# Walking a minibinder across a DUF3870 domain surface

The surface this binder covers is built from β-strands, and it is a mixed one: greasy side chains, several of them aromatic or branched, sit among acidic and basic ones. A binder here has to bury the greasy patches and also answer the charges around them. The target is a DUF3870 domain-containing protein from Bacillaceae, and the binder is a minibinder of 68 residues.

Every verdict on binding below comes from computed interface scores on modelled structures, not from laboratory measurement.

Target sequence: MYADHHHTVSIVDFERVNDKSVFVEVAGYDAEKGREFEGIVKFLDGMLYGDLVHNQRSTLSSSCRSLVRSKLLNDYQEGKFN

Starting binder sequence: NLYGLTLLQQLRERFFQELDEAGLSDEELEAMAREGANAELMARLEREFIFTPDEVQGMTAAYLERRR

Predicted structure:
Amino acid sequence: MYADHHHTVSIVDFERVNDKSVFVEVAGYDAEKGREFEGIVKFLDGMLYGDLVHNQRSTLSSSCRSLVRSKLLNDYQEGKFN
Amino acid sequence: NLYGLTLLQQLRERFFQELDEAGLSDEELEAMAREGANAELMARLEREFIFTPDEVQGMTAAYLERRR
Repeated sequence: MYADHHHTVSIVDFERVNDKSVFVEVAGYDAEKGREFEGIVKFLDGMLYGDLVHNQRSTLSSSCRSLVRSKLLNDYQEGKFN
Repeated sequence: NLYGLTLLQQLRERFFQELDEAGLSDEELEAMAREGANAELMARLEREFIFTPDEVQGMTAAYLERRR
């Protein structure tokens, strides 16, 4: 029997504070843990911060956390939060 | 803007709630706003809201303004 490990991640909202800083609200589903999540992260000078994506403090499964980090970094690099 | 609060306005209201619950005097809040006094609370707010020290100080000043 296969497990349905299709994590989802969506950008709910974002708001730029200044040229260096933007807050991003994220929501999704952690298929490994079987629960929805929501959290706020921040880009400051291109670096990503927030408990949701923190290596130790996050409550997300490792696979889901990696997906969330990758989506956020890709969207940032593509200028989606300008 | 549309109806409702923007993301930053939501963070601001949550931050103000935390300060209400902290029960600090005006003098303690003024010291925090001016010079980042109360290192333990500063660190907690910085982490919880993903604020720099300057952002915590500025938001604390905004809180004091609202209370007047």

On the target, the greasy part of the site includes V12, F14, V17, F23, I40 and L44. The charged part includes D13, E15, E25 and E38 on the acidic side, and R16 and K42 on the basic side.

In the starting design, the binder's first helix and the loop before it do much of the work. Binder L7 packs against target F14, F23, V24, E25 and I40, and its backbone hydrogen-bonds to E15. Binder L8 packs on E15, V17 and F23, also with a backbone hydrogen bond to E15. Binder L11 reaches F23 and I40, while T6 hydrogen-bonds to E15. Farther along the chain, binder I50 lies against V41, K42, Y49 and G50, F51 rests on F23, and E55 forms a salt bridge with K42.

Each candidate below is made from the working design, meaning the best one so far. The starting design is the first to hold that place.

## L7F, L8Q and F49D

This candidate makes three changes in the binder: L7F, L8Q and F49D. It ranks far worse than the starting design, which remains the working design.

Before the changes, L7 and L8 cover the greasy center of the site, and F49 only grazes target F23. Afterwards the model offers no placement reliable enough to read contacts from. One likely factor is polarity, since glutamine and aspartate are poor partners for a greasy surface, but the three changes cannot be told apart.

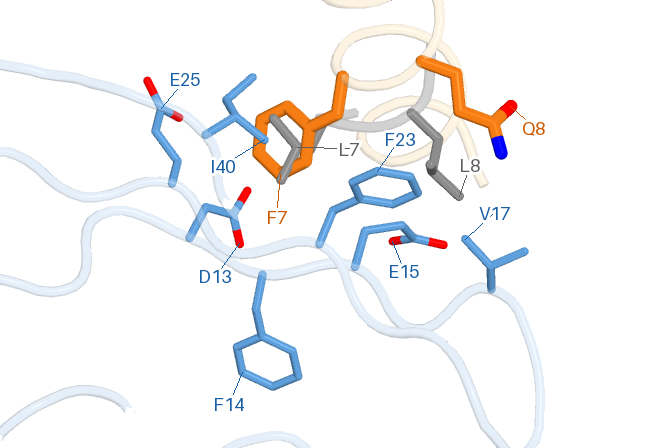
Close-up of L7F and L8Q in the binder, with old side chains in gray, new ones in orange, and target residues D13, F14, E15, V17, F23, E25 and I40 in blue. Each close-up shows one of several predicted models, with close polar atoms joined by dashes; the text goes by what most predictions agree on, which may be fewer bonds.

## L7N

Here a single change, L7N, is made to the working design. The calculation disfavors it heavily, and the working design stays as it was.

Binder L7 sits in the first helix, against target F14, F23, V24, E25 and I40. With asparagine there, the modelled complex again has no trustworthy arrangement. Because nothing else is altered, the loss belongs to this position. Asparagine is close to leucine in size but polar, so the probable problem is a polar group set among greasy neighbors.

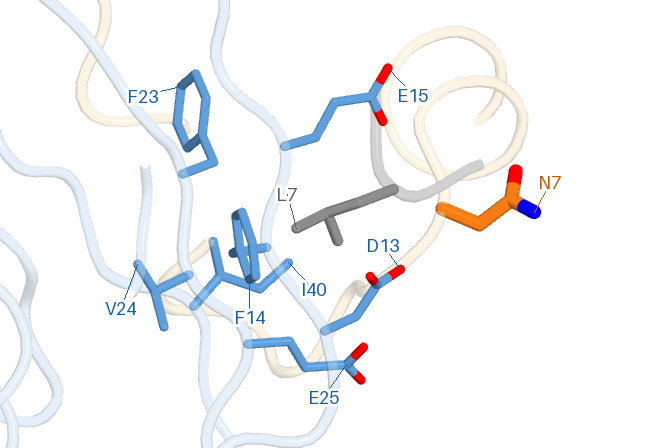
Close-up of L7N laid onto the earlier design's pose, with target residues D13, F14, E15, F23, V24, E25 and I40.

## L8I and E55D

Two changes come together: L8I in the first helix and E55D in the fourth. The candidate scores below the working design, though not drastically, and is not carried forward.

The binder shifts on the target. I8 now packs on D13, F14, F23, V24, E25 and I40, and its backbone hydrogen bond moves from E15 to E25. D55 keeps the salt bridge with K42 and adds a hydrogen bond to S21, along with packing on V17 and F23. T6 trades its hydrogen bond to E15 for one to D13 and packs on V12 and D13, while L7 loses F14 and its backbone bond to E15. On paper the new contacts look generous, so they do not explain the lower rank.

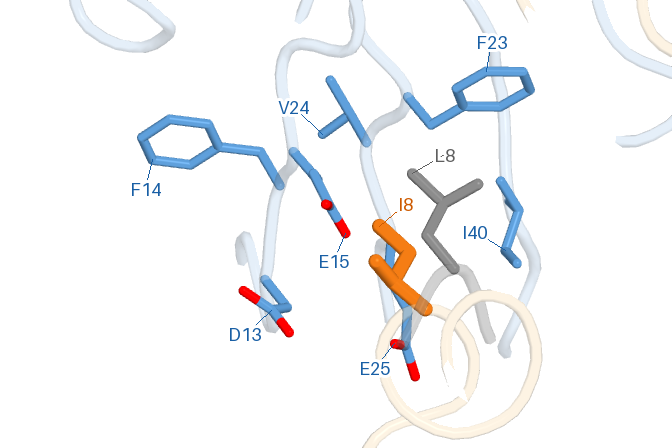
Close-up of L8I, with the old binder laid onto the new pose and target residues D13, F14, E15, F23, V24, E25 and I40.

## E40D

The only change is E40D, in the binder's third helix. This candidate ranks better than the starting design and becomes the new working design.

Neither the old glutamate nor the new aspartate has a steady contact with the target. The change keeps the negative charge and shortens the side chain by one carbon. As it is made alone, the predicted gain is its own, but the interface contacts give no reason for it.

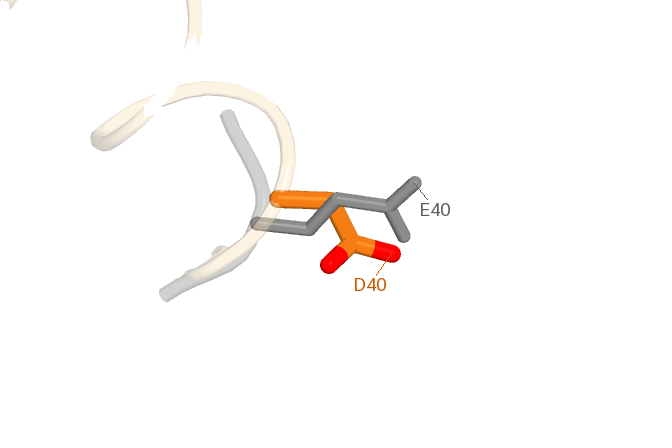
Close-up of E40D, where no target residue is close enough to be drawn.

## L29A, A37S and F51M

Three changes are added to the E40D design: L29A in the second helix, A37S in a loop, and F51M in the loop before the fourth helix. The calculation favors the result, so all three are carried forward.

Positions 29 and 37 touch nothing on the target before or after. At position 51, methionine packs on target F23 just as phenylalanine did. The larger difference is in the pose, which shifts much as it did with L8I and E55D: T6 now packs on V12 and D13 and hydrogen-bonds to D13, while L7 gives up F14 and its backbone bond to E15. A similar shift accompanied a lower rank before, so the shift alone does not account for the gain. Which of the three changes matters is left open.

In this working design, the backbones of L7 and L8 both hydrogen-bond to target E25.

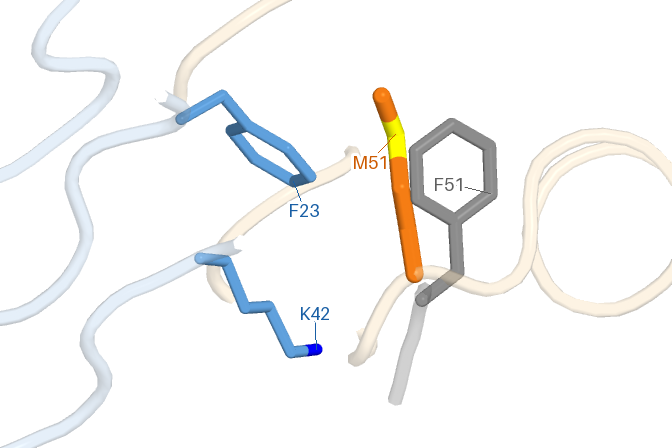
Close-up of F51M, with target residues F23 and K42.

## T6I and M59F

This candidate pairs T6I, in the loop before the first helix, with M59F in the fourth helix. It falls far below the working design, which is kept.

T6 had packed on V12 and D13 and hydrogen-bonded to D13. I6 loses all of that and only grazes I40. F59 does gain something, touching F23 as well as V17, and binder Y3 picks up F23 and I40. Meanwhile L7 loses its backbone bond to E25 and its packing on I40, and L8 comes away from F23. A plausible contributor is that isoleucine has no polar group with which to replace threonine's hydrogen bond, though M59F is not ruled out.

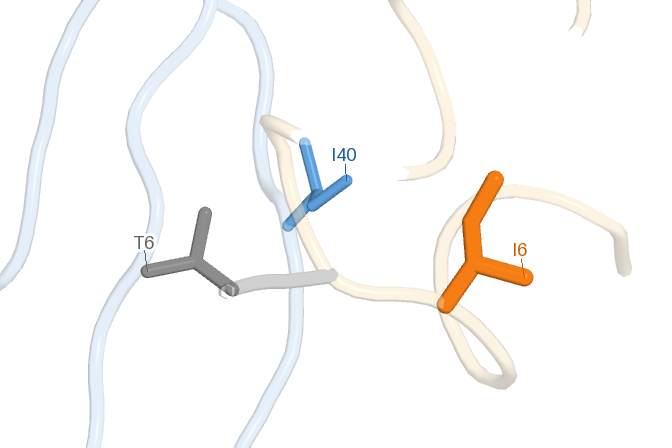
Close-up of T6I, with the old binder laid onto the new pose and target residue I40.

## L8F and I50D

The changes here are L8F in the first helix and I50D in the loop after the third. The candidate is strongly disfavored by the calculation, and the working design does not move.

L8 had packed on D13, F14, E15, F23 and I40, while I50 made only slight contact with K42. With both replaced, the binder cannot be placed with any certainty. Phenylalanine is bulkier than leucine and may not fit the same space, but the aspartate could be equally to blame.

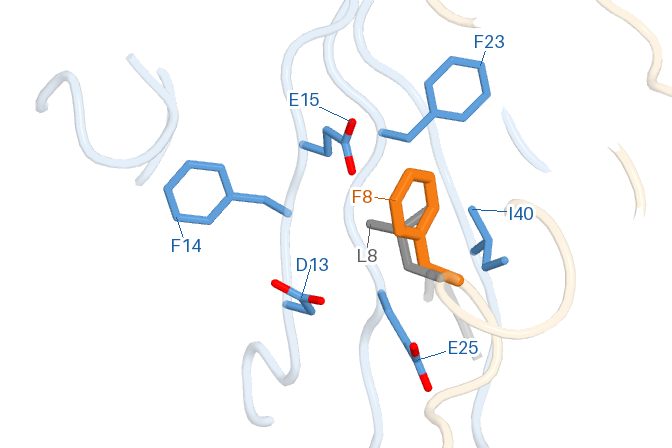
Close-up of L8F, with target residues D13, F14, E15, F23, E25 and I40.

## T52V and D54Q

T52V and D54Q are made together, near the start of the fourth helix. The pair ranks far worse, and neither change is kept.

T52 had made only light contact with target K42 and L44, while the backbone of D54 hydrogen-bonded to N18. In the new model the binder takes a different pose, and neither position holds a steady contact. The lost bond came from the backbone, which both residues have, so the side-chain swap does not directly explain its loss.

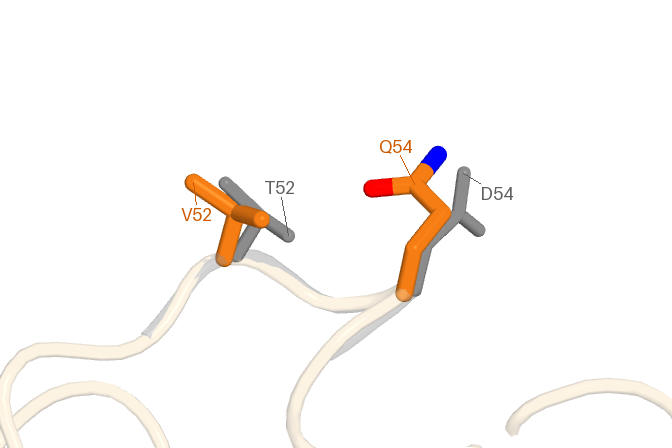
Close-up of T52V and D54Q, with the old binder laid onto the new pose and no target residue close enough to be drawn.

## L7V, M51I and D54N

Three contacting positions change at once: L7V, M51I and D54N. The outcome is a large drop in rank, and the working design stands.

Before, L7 packed on E25, E38 and I40 and gave a backbone bond to E25, M51 packed on F23, and the backbone of D54 bonded to N18. Afterwards no dependable pose remains. Valine is shorter than leucine and may fill the space less well, but with three changes together the blame cannot be assigned.

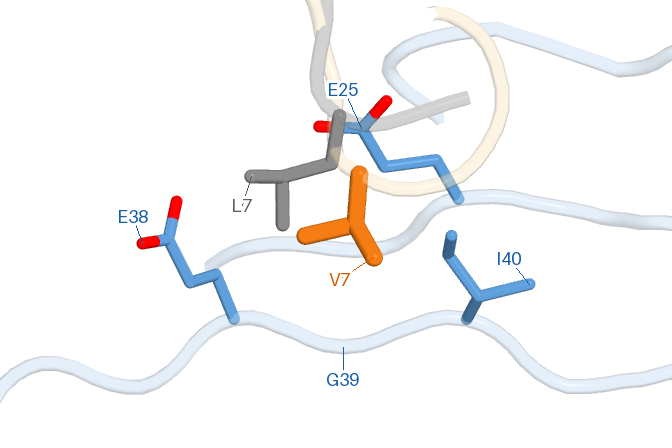
Close-up of L7V laid onto the earlier design's pose, with target residues E25, E38, G39 and I40.

## L8M

L8M is made alone, in the first helix. It scores far below the working design and is dropped.

M8 packs on E15, V17 and F23 and makes its backbone bond to E15, the same partners L8 had in the starting design. The pose shifts with it: L7 regains F14, F23 and a backbone bond to E15, while T6 loses V12 and D13. Methionine is also greasy, so polarity is not the issue. Its longer, more flexible chain may suit this spot less well than leucine's compact one, although the contacts do not account for so large a fall.

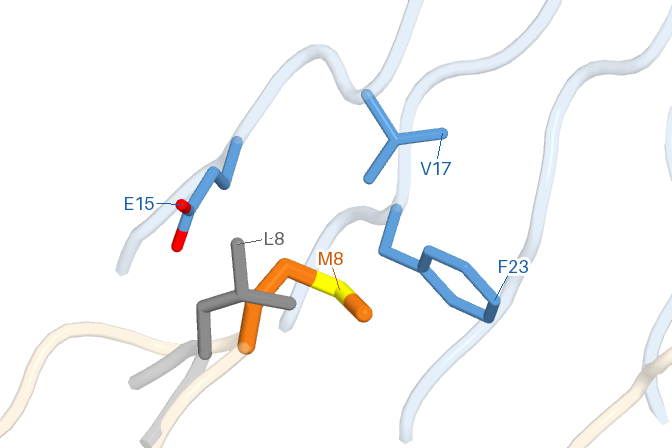
Close-up of L8M, with the old binder laid onto the new pose and target residues E15, V17 and F23.

## L8K and E55Q

This candidate combines L8K with E55Q. It ranks worse than the working design, by a moderate margin, and is set aside.

K8 keeps only E15 of the five residues L8 had packed against. E55 had been busy, with a salt bridge to K42, a hydrogen bond to S21, and packing on V17, S21, F23 and K42; Q55 holds no steady contact at all. The whole pose is different. Glutamine carries no charge, so it could not restore the salt bridge to K42 in any pose, which may be part of the cost.

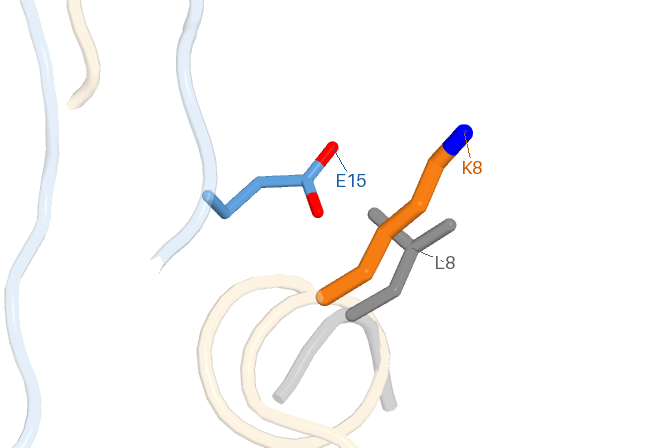
Close-up of L8K, with the old binder laid onto the new pose and target residue E15.

## Q17A, E35N and M51F

Q17A and E35N alter positions away from the target, and M51F returns position 51 to its original phenylalanine. The calculation places this candidate below the working design, and none of the three is kept.

F51 packs on F23, as M51 did. Around it the pose shifts: T6 swaps V12 and D13 for a hydrogen bond to E15, and L7 gains packing on D13 and F14. The contacts offer no clear reason for the lower rank. It agrees with the earlier rise that came with F51M, but both times other changes were present.

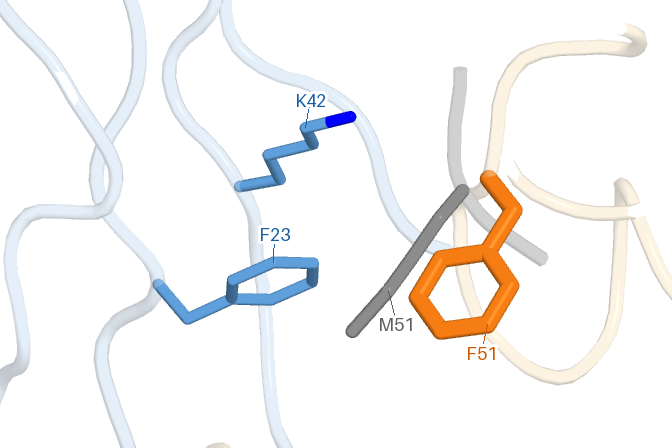
Close-up of M51F, with target residues F23 and K42.

## D54E and G58Q

Both changes, D54E and G58Q, lie in the fourth helix. Together they rank far worse, leaving the working design in place.

The backbone bond from D54 to N18 disappears, and G58's slight touch on V17 is not replaced. The pose shifts too, with T6 leaving V12 and D13 and L7 moving onto F14 and F23. Glycine has no side chain, so one possibility is that glutamine's bulk crowds this close approach. The longer acid at position 54 cannot be excluded.

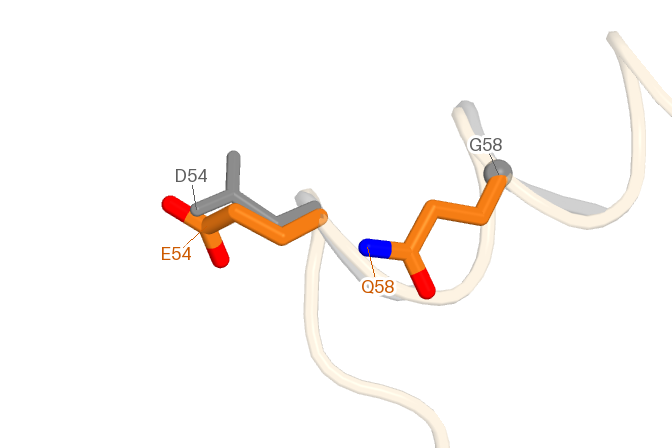
Close-up of D54E and G58Q, with the old binder laid onto the new pose and no target residue close enough to be drawn.

## L11W, D54T and E55F

The three changes are L11W in the first helix, and D54T and E55F in the fourth. This candidate is disfavored by a wide margin, and the working design is retained.

L11 had packed on I40, the backbone of D54 had bonded to N18, and E55 had bridged to K42. The new model has no pose firm enough to interpret. Phenylalanine cannot form a salt bridge with K42, which probably hurts, but the bulky tryptophan is an equally open suspect.

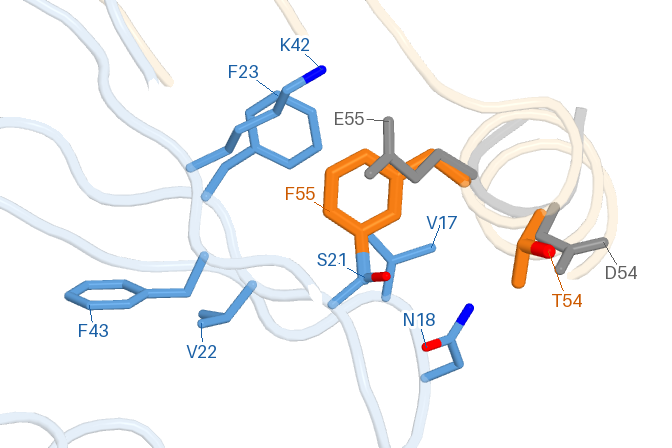
Close-up of D54T and E55F, with target residues V17, N18, S21, V22, F23, K42 and F43.

## L7A, L8T and D54G

L7A, L8T and D54G are made together. The result scores far below the working design and goes no further.

This time many contacts survive. A7 keeps its backbone bond to E25 and its packing on E25 and I40, losing E38. T8 gains a hydrogen bond to D13 and packs on F14, F23, V24 and E25, but gives up I40 and its backbone bond to E25. G54 still bonds to N18 through its backbone. Alanine and threonine both offer less greasy surface than leucine, which may be what the prediction penalizes.

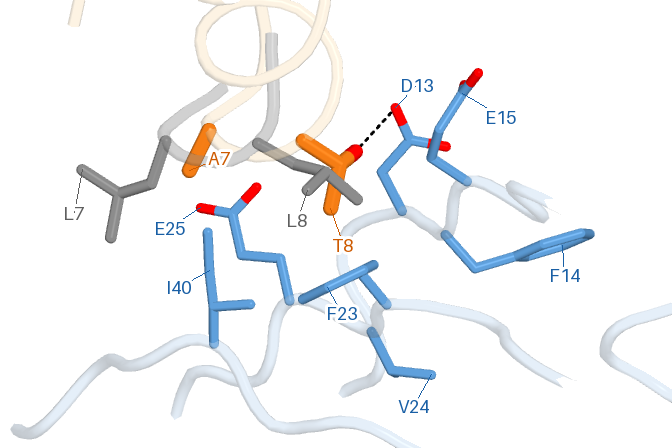
Close-up of L7A and L8T, with target residues D13, F14, E15, F23, V24, E25 and I40.

## L8A and R12Y

Two first-helix positions change: L8A and R12Y. The candidate ranks far worse, and the working design is unchanged.

A8 keeps only E15, through packing and a backbone bond. R12 had made a salt bridge with E15, whereas Y12 just skims V17 and F23. The pose is different overall. Tyrosine has no positive charge to offer E15, a likely loss, though the smaller residue at position 8 may matter as much.

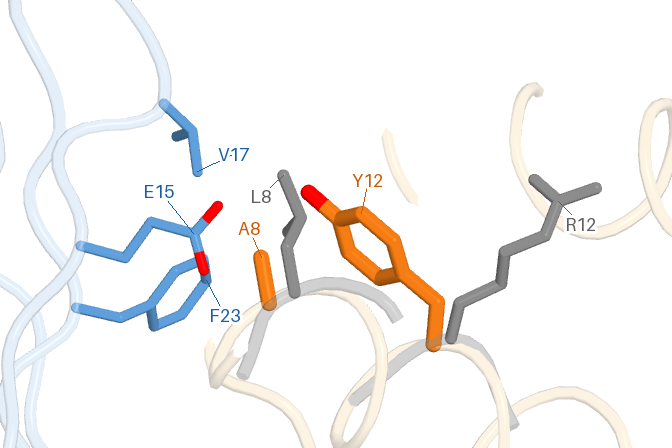
Close-up of L8A and R12Y, with the old binder laid onto the new pose and target residues E15, V17 and F23.

## L7S

Only one residue changes, L7S. The calculation rates it far below the working design, which continues.

S7 hardly meets E25, E38 and I40, and its backbone bond to E25 is gone. T6 moves from V12 and D13 to E38. L11 gains F23 and the backbone of I50 gains a bond to K42, yet these do not make up the difference. Serine is small and polar, so it probably leaves the greasy contact with I40 largely unfilled.

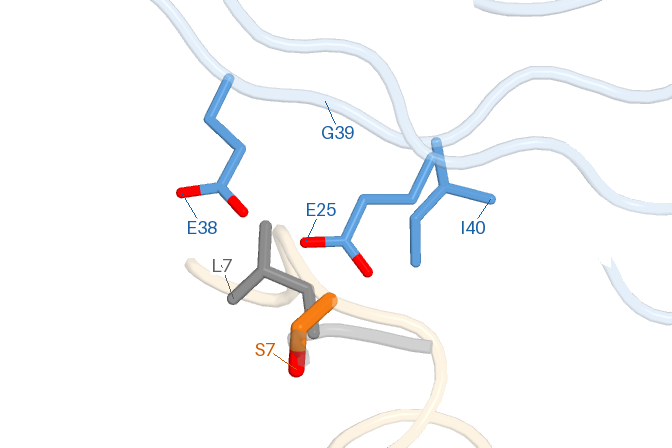
Close-up of L7S, with target residues E25, E38, G39 and I40.

## L11M and A62R

This candidate joins L11M, in the first helix, to A62R in the fourth. It ranks better than the working design and takes its place.

L11 had packed on I40 alone; M11 reaches both F23 and I40. A62 had no steady contact, but R62 forms a salt bridge with E15, and its side chain hydrogen-bonds to the backbone of R16. Placing a positive charge near an acidic residue is a sensible source of predicted gain, though the share due to each change is not separated.

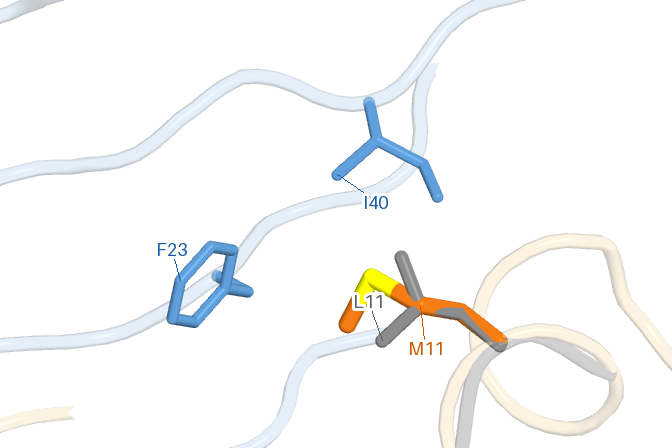
Close-up of L11M, with target residues F23 and I40.

## The best design overall

The best design is this last one, which carries E40D, L29A, A37S, F51M, L11M and A62R. It is predicted to be far better than the start, and its modelled interface is a confident one. Whether it binds in reality is unknown.

Final binder sequence: NLYGLTLLQQMRERFFQELDEAGLSDEEAEAMAREGSNADLMARLEREFIMTPDEVQGMTARYLERRR

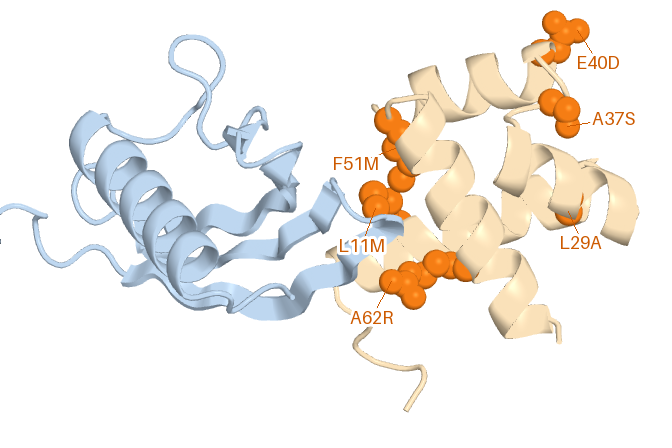
The whole final complex, with the target in pale blue, the binder in pale orange, and the side chains that differ from the start as orange spheres.

## What this target wants from a binder

The predictions favor leucine at binder positions 7 and 8, facing the greasy patch around target F14, F23 and I40. At position 7, asparagine and serine each fail alone, and phenylalanine, valine and alanine fail in company. At position 8, even methionine alone costs a great deal, and every other replacement tried there, greasy or polar, sits in a losing candidate. Greasiness seems necessary at these two positions, but not sufficient.

Methionine is favored at positions 11 and 51, where it packs against F23, though neither case is isolated. Tryptophan at 11 and isoleucine at 51 appear only in candidates that fail.

Around this core, charges are best matched with their opposites. The final model has arginines at 12 and 62 facing E15, and a glutamate at 55 facing K42. Removing the charge at 12 or 55 always accompanies a worse rank, but always alongside other changes. Threonine at 6, hydrogen-bonded to D13 and E25, also looks worth keeping, on the evidence of one paired trial.

Position 54 calls for caution. All five replacements for its aspartate sit in losing candidates, yet none was tried alone, and its contact with N18 comes from the backbone. Adding bulk at glycine 58 is likewise unpromising but unproven.

Finally, E40D ranks better without touching the target, so a change away from the interface can still matter to the prediction. A longer list of contacts, as L8I with E55D shows, does not guarantee a better design.